# Mutating a helical minibinder against a PTS sugar transporter subunit

The target is the PTS sugar transporter subunit IIBC from Lactobacillaceae, possibly just one domain of it: MGKRNTFSQQAVDYLRDLGGCSNVDAIINCASRIRVTVKDIKLVASNRQFIADGAVNVVRHDKAIQVIVGLDVPQILSVMRQLISGLDIYDAELDEYGLTPIGEKATMLYECFGLDGNIQQITVSNNQIIVQVRDVSWVDPFDIMMQLGIGVTAVKTIDNRIFVDIADATDIARQMLMINMYKSKESMRNDNDQKNN

The starting design is an 87-residue minibinder: SPSPEEISKFQKLREQFRRRFRQFLKQGNKNLVLYQLEKLKRMAEKFGNPYVGDYVDYIDDYVKNNDPDEEDLRDFLEGLDYYIYLG

Backbone model:
Amino acid sequence: MGKRNTFSQQAVDYLRDLGGCSNVDAIINCASRIRVTVKDIKLVASNRQFIADGAVNVVRHDKAIQVIVGLDVPQILSVMRQLISGLDIYDAELDEYGLTPIGEKATMLYECFGLDGNIQQITVSNNQIIVQVRDVSWVDPFDIMMQLGIGVTAVKTIDNRIFVDIADATDIARQMLMINMYKSKESMRNDNDQKNN
Amino acid sequence: SPSPEEISKFQKLREQFRRRFRQFLKQGNKNLVLYQLEKLKRMAEKFGNPYVGDYVDYIDDYVKNNDPDEEDLRDFLEGLDYYIYLG
Repeated sequence: MGKRNTFSQQAVDYLRDLGGCSNVDAIINCASRIRVTVKDIKLVASNRQFIADGAVNVVRHDKAIQVIVGLDVPQILSVMRQLISGLDIYDAELDEYGLTPIGEKATMLYECFGLDGNIQQITVSNNQIIVQVRDVSWVDPFDIMMQLGIGVTAVKTIDNRIFVDIADATDIARQMLMINMYKSKESMRNDNDQKNN
Repeated sequence: SPSPEEISKFQKLREQFRRRFRQFLKQGNKNLVLYQLEKLKRMAEKFGNPYVGDYVDYIDDYVKNNDPDEEDLRDFLEGLDYYIYLG
């Protein structure tokens, strides 16, 4: 059984403090911090409210908010991203890393398509997730995808598009799109953070 | 010492290794882990890190000849985390 725990409560509280999921423009992690760009700074709660909700501190500059949390950032951010994608995680079982079952499936499938920059597009049609890649040779073997234990029933390719038959394809694809978007933004932001840290 | 690029790619492949190792523990399919070790080996070769590369060879041999468990996974992750910084 997964657990409903302080990670879920902290994720919900921080999203409320940030002005709700719709106010989040970008969200990434950096070491012990959750870095957020918001759409409207006037909707963001006071620093005191973040601290009351478990943050160590908050740093803000214009629309950029850094919520300083500590070692639990990966787990809390995982839940925040799933909430932003529209997954209903209330009472959902979470693994030790903060992932719902759909979140886990999406993460494992996403990782099959190569390192940064190989995924060009993710779409869904019927029960198929369609992943367009830059270089098919960087994609994991189709039998590996079939062996992940996440419900992949068939994989095929046409040119640079990989078609993956899987139950819950729409929810999984939606989550993969969020993972891909955040991974791209982390890559750009992490260069700056490494210089400053 | 490893570049930020090497560390970033290592961390992604290391997390994939952890997830696939856990799937192998659940379902017994060594192919998930063995293929992931090939990916880690290719990374080590690309960045010229003989310490990670040699340790990946050790893990590969261990997985092929034994029935690894959760404690083995913990030890493997600790070793990978150690050897990435020796390159």

The site on the target mixes acidic residues, including E111, D116 and D140, with nonpolar ones such as M108, L115, P141, I144 and L148. The binder meets it with helices 1 and 2, pairing lysines and arginines with the carboxylates and setting L32 and Y35 against the nonpolar surface.

All structures and outcomes here are computed, so each verdict describes a predicted interface that no experiment has tested. Each step mutates the parent, meaning the best design so far. Target residues are labelled as such, and the rest belong to the binder.

## Step 1: Q to T at position 27, R to Q at position 74

Q27, on helix 1, hydrogen-bonds to the backbone of target Q147, while R74, on helix 4, has no stable partner across the interface. The pair is a predicted gain and becomes the parent.

T27 gives up the hydrogen bond, and Q74 lies against target S46 and Q49. The binder shifts, bringing R20 onto target L148 and R42 onto target W138, while R18 and R22 leave target Y97 and E96. The new seating may explain the gain, though neither mutation can be credited alone.

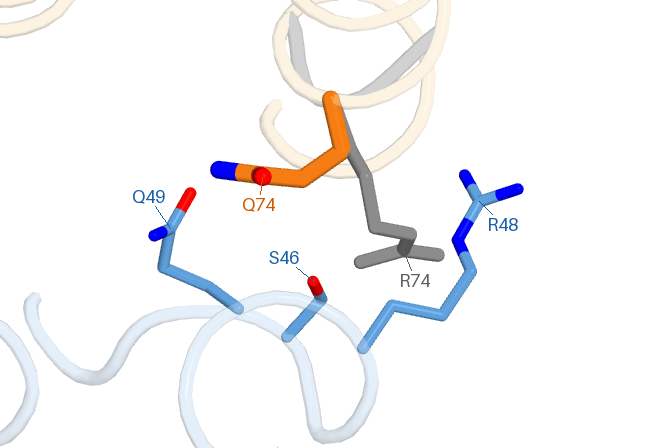
R to Q at position 74 near target S46, R48 and Q49, with the old binder overlaid on the new pose, the old side chain gray, the new one orange and target residues blue. The close-ups each come from a single predicted structure, whose polar contacts are dashed; the discussion ignores those that don't recur across predictions.

## Step 2: D to E at position 75, D to Q at position 81

On helix 4, D75 forms a salt bridge with target R48, and D81 makes no lasting contact. The score is essentially unchanged, so the parent stays.

Neither new residue engages the target, and E78 also loses its bridge to target R48 as the pose moves. These ion pairs appear to contribute little.

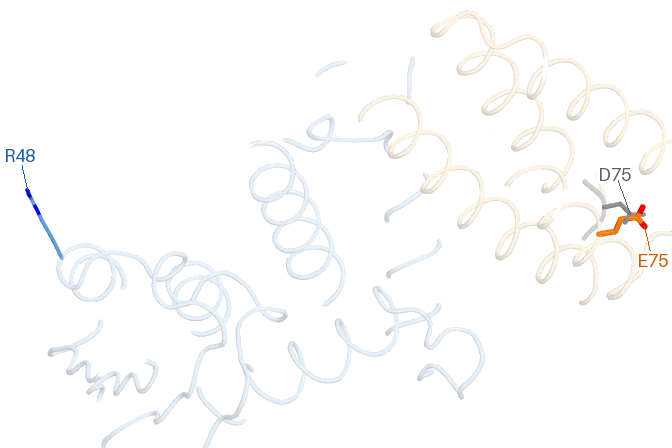
D to E at position 75, with target R48.

## Step 3: N to S at position 29, L to D at position 32

The loop residue N29 hydrogen-bonds to target Q147, and L32, on helix 2, rests on target I144, Q147 and L148. The result is a large predicted loss.

In a shifted pose, S29 has no partner and D32 touches only target I144. Placing a carboxylate on a mostly nonpolar patch probably costs solvation with little in return, although the loop mutation may contribute.

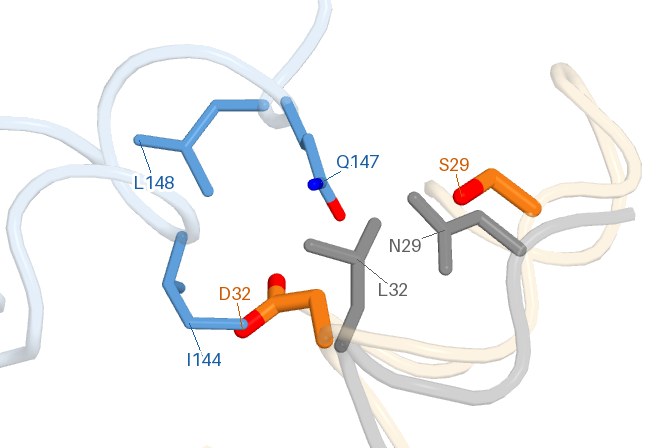
L to D at position 32 and N to S at position 29, with target I144, Q147 and L148.

## Step 4: Y to L at position 35, R to K at position 42

Both sit on helix 2. Y35 covers target D140, P141 and I144, while R42 hydrogen-bonds to target S137 and leans on target W138. This variant is far inferior to the parent by the score.

L35 keeps the same neighbors, but K42 loses hold of the target and the binder moves. Lysine preserves the charge, so what is missing may be arginine's flat, hydrogen-bonding guanidinium. Leucine could also fit less well than an aromatic ring.

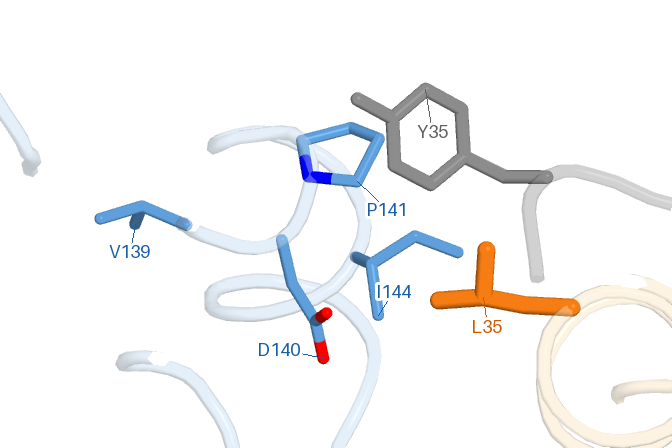
Y to L at position 35, with target V139, D140, P141 and I144.

## Step 5: K to F at position 12, R to E at position 19

Along helix 1, K12 pairs with target D116, and R19 lies on target T107 while bridging to target E111. The combination is computed to be unfavorable.

F12 contacts target L115 and D116, and E19 only grazes target E111. Both salt bridges are gone and an acid now faces an acid, which the added packing apparently cannot offset.

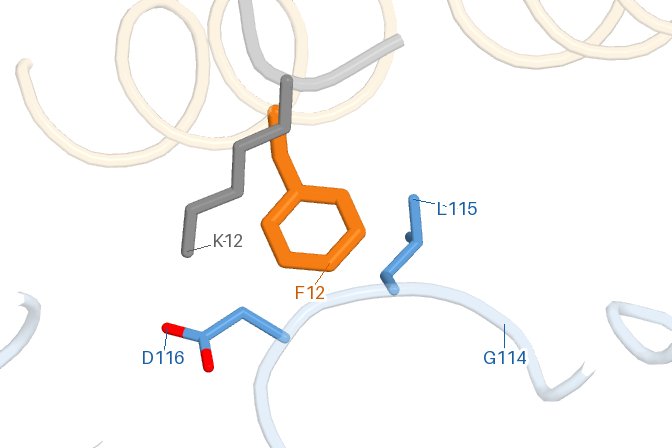
K to F at position 12, with target G114, L115 and D116.

## Step 6: K to G at position 12, K to H at position 39

K12 bridges to target D116. K39, on helix 2, bridges to target D140 and hydrogen-bonds to the backbone of target E111. Replacing both brings a large predicted loss.

The pose changes, G12 makes no contact, and H39 touches target W138 and hydrogen-bonds to target D140. A mostly neutral histidine is probably a poor substitute for lysine here, and glycine may also destabilize helix 1.

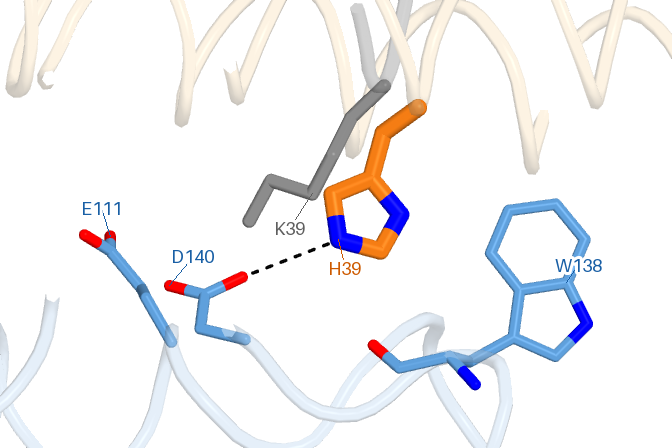
K to H at position 39, with target E111, W138 and D140.

## Step 7: L to F at position 13, K to I at position 39

L13, on helix 1, sits against target L115, while K39 links target D140 and the backbone of target E111. These mutations are computed to be strongly unfavorable.

F13 still meets target L115, but I39 holds neither partner, and R42 comes off target W138 as the binder shifts. Losing the lysine's polar contacts is the likelier cause, though phenylalanine's bulk may matter too.

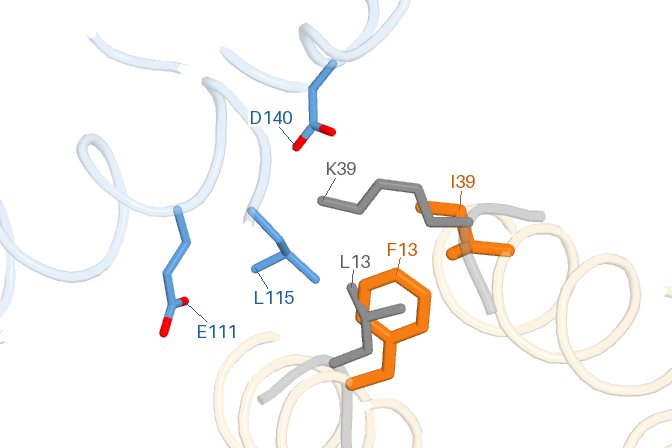
K to I at position 39 and L to F at position 13, with target E111, L115 and D140.

## Step 8: K to R at position 12, R to M at position 19

In the parent, K12 pairs with target D116, and R19 contacts target T107 and E111. By the score, the variant is inferior.

R12 bridges to both target E111 and D116 and touches target L115, but it also approaches the positive charge of target K183. M19 merely brushes target T107 and M108. That repulsion, or the loss of R19's contacts, may outweigh the new bridge.

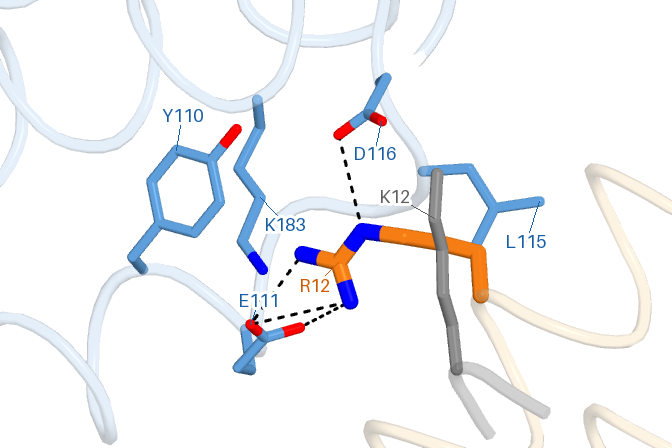
K to R at position 12, with target Y110, E111, L115, D116 and K183.

## Step 9: Q to R at position 16, Q to F at position 74

Q16, on helix 1, rests against target E111, and Q74 against target S46 and Q49. The predicted loss is large.

R16 hydrogen-bonds to the target backbone at E111 and G114, and F74 moves to target L71. Elsewhere, L32 leaves target I144 and R42 leaves target W138. The larger side chains may make their own contacts at the expense of the overall fit.

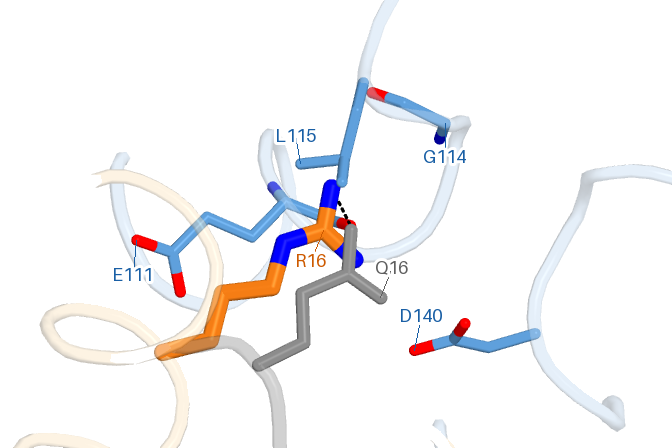
Q to R at position 16, with target E111, G114, L115 and D140.

## Step 10: R to M at position 18, N to Q at position 31

R18, on helix 1, lies near the like-charged target R16, and N31, on helix 2, skims target I144 and Q147. The variant comes out about level with the parent, which is retained.

M18 has no steady contact and Q31 remains marginal. Any relief from repulsion seems small, or is cancelled by the accompanying shift in pose.

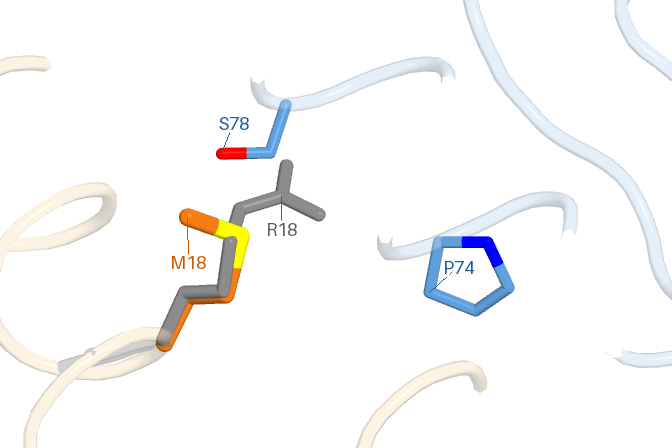
R to M at position 18, with target P74 and S78 and the old binder overlaid on the new pose.

## Step 11: L to V at position 32, E to D at position 71

L32 contacts target I144, Q147 and L148, while E71, on helix 4, just reaches target R48. The computed effect is neutral, and the parent stays.

V32 keeps target Q147 and L148, and D71 grazes target S46. Set beside the aspartate in step 3, this suggests that nonpolar character matters more than exact size at position 32.

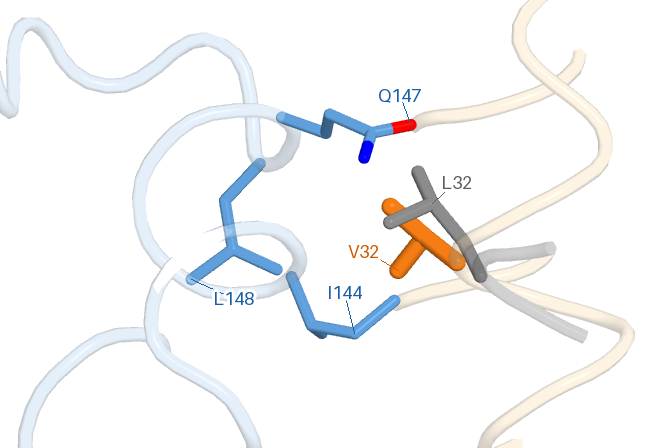
L to V at position 32, with target I144, Q147 and L148.

## Step 12: F to L at position 10, N to V at position 29

F10, on helix 1, has no regular contact with the target, and N29 hydrogen-bonds to target Q147. This design is superior by the score, and both mutations pass into the new parent.

V29 now packs against target Q147, while N31 picks up a hydrogen bond to it. Combining packing with a polar contact may be what helps. L10 stays off the interface, so contacts cannot explain any part it plays.

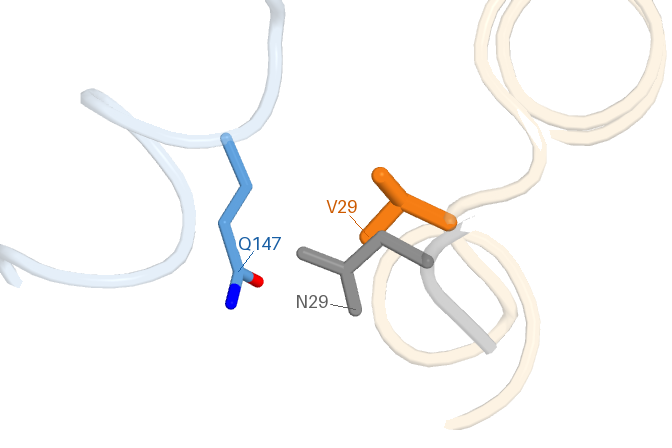
N to V at position 29, with target Q147.

## Step 13: K to Q at position 26, M to Y at position 43

K26, on helix 1, lies along target L43 and bridges to target E104. M43, on helix 2, touches target W138. Against the new parent, the pair is a predicted loss.

Q26 loses both partners. Y43 keeps target W138 and adds packing and a backbone hydrogen bond with target L115. The lysine's contacts may be worth more than these additions, or the bulky ring may drive the accompanying change of pose.

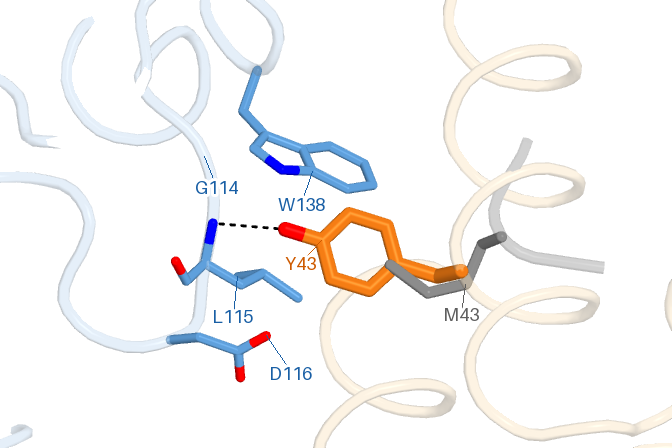
M to Y at position 43, with target G114, L115, D116 and W138.

## Step 14: R to S at position 19, Y to F at position 35

R19 rests on target T107 and bridges to target E111, and Y35 covers target D140, P141 and I144. The score hardly moves, leaving the parent in place.

S19 hydrogen-bonds to target E111, and F35 preserves the ring's contacts. Both the tyrosine hydroxyl and the charge at position 19 look dispensable, which points toward position 12 as a cause of the losses in steps 5 and 8.

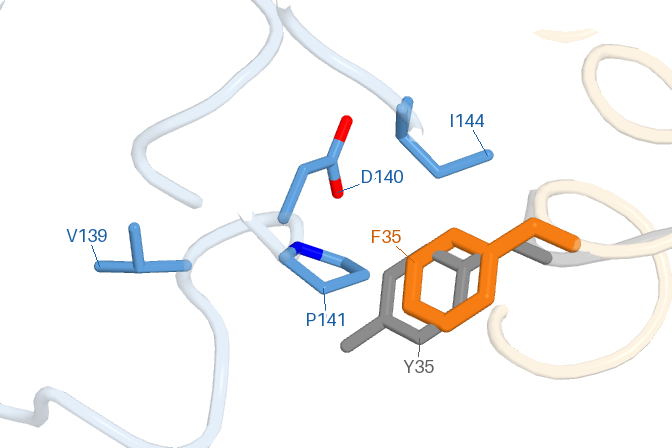
Y to F at position 35, with target V139, D140, P141 and I144.

## Step 15: K to E at position 12, R to L at position 19

K12 lies against target L115 and pairs with target D116, while R19 engages target T107 and E111. The mutant is computed to be highly unfavorable.

The binder shifts. E12 hydrogen-bonds to the backbone of target D116 but sits close to its carboxylate, and L19 makes only glancing contact. Repulsion on top of the lost salt bridges plausibly explains the size of the drop.

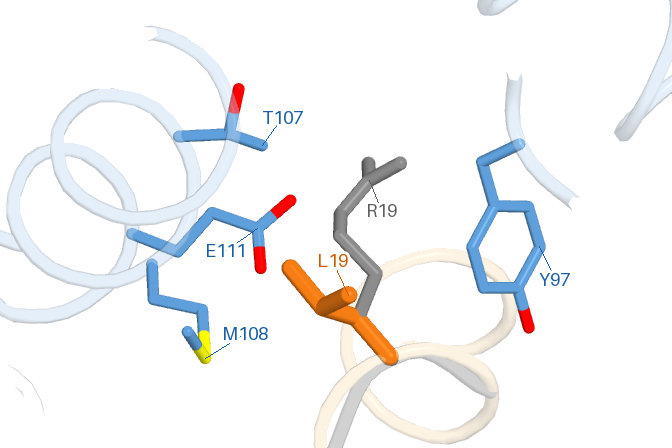
R to L at position 19, with target Y97, T107, M108 and E111 and the old binder overlaid on the new pose.

## Step 16: Q to S at position 16, R to T at position 20

Q16 touches target E111. One turn along helix 1, R20 bridges to target D140 and lies against target L148. The variant proves far inferior by the score.

S16 hydrogen-bonds to target E111, but T20 has no partner, and both R42 and M43 slip off target W138 in the altered pose. Threonine probably lacks the reach and charge to anchor this region.

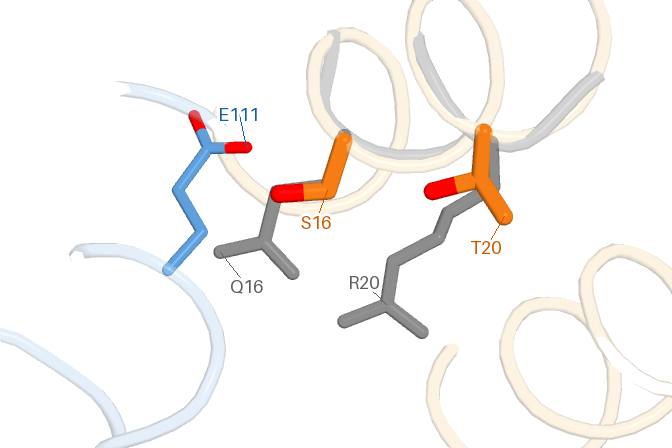
R to T at position 20 and Q to S at position 16, with target E111 and the old binder overlaid on the new pose.

## Step 17: K to R at position 26, K to R at position 39

K26 contacts target L43 and E104, and K39 engages target D140 and the backbone of target E111. Together the mutations give a predicted loss.

R26 stays on target L43 but drops its salt bridge. R39 keeps the lysine's partners and adds contacts with target C112 and W138, while N31 loses its hydrogen bond to target Q147. Charge alone seems insufficient, but the contacts do not settle the cause, since step 14 loses the same bridge without penalty.

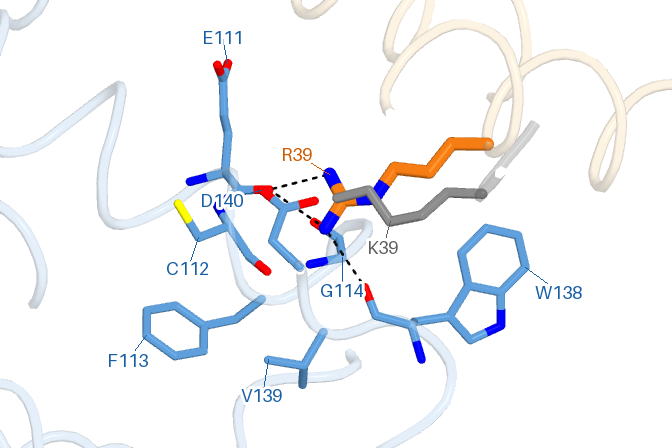
K to R at position 39, with target E111, C112, W138 and D140 among the residues drawn.

## Step 18: R to A at position 18, L to A at position 25

In this parent R18 bridges to target E96, while L25, also on helix 1, has no persistent target contact. The prediction is about the same, and the parent is kept.

Neither alanine engages the target. As in step 10, R18 appears expendable.

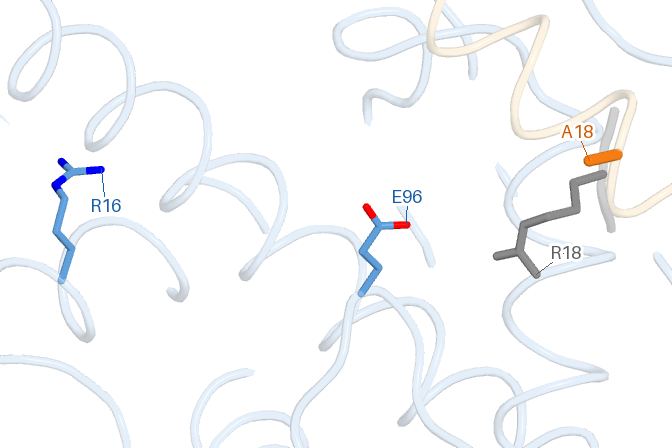
R to A at position 18, with target R16 and E96.

## The resulting design and what the target wants

The best design is the one from step 12: SPSPEEISKLQKLREQFRRRFRQFLKTGVKNLVLYQLEKLKRMAEKFGNPYVGDYVDYIDDYVKNNDPDEEDLQDFLEGLDYYIYLG

It carries F to L at position 10, Q to T at position 27, N to V at position 29 and R to Q at position 74. It is far superior to the start by the score, and its interface is predicted with confidence.

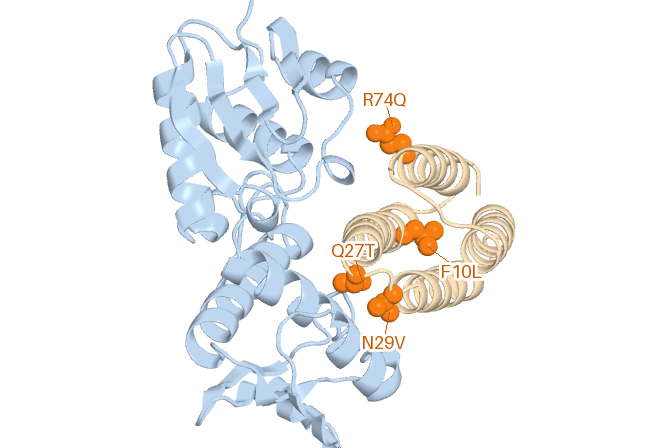
The whole final complex, with the target pale blue, the binder pale orange and the side chains that differ from the start as orange spheres.

Because the mutations come in pairs, preferences at single positions are inferences. The predictions favor positive side chains on helices 1 and 2 facing the target's acids: lysine at 12 for target D116, arginine at 20 and lysine at 39 for target D140, and perhaps lysine at 26 near target L43 and E104. Around these, they favor arginine at 42 against target S137 and W138, an aromatic ring at 35 over target P141 and I144, a nonpolar residue at 32 on target L148, and valine at 29 beside target Q147.

Positions 18, 25, 71, 75 and 81 tolerate the substitutions tried, and 19 accepts serine. The predictions argue against acids at 12 or 32, against shortening R20 or neutralizing K39, and against treating lysine and arginine as interchangeable. Larger residues at 16, 39 and 43 add contacts yet appear in inferior designs, so extra contacts alone are no reason to expect tighter binding.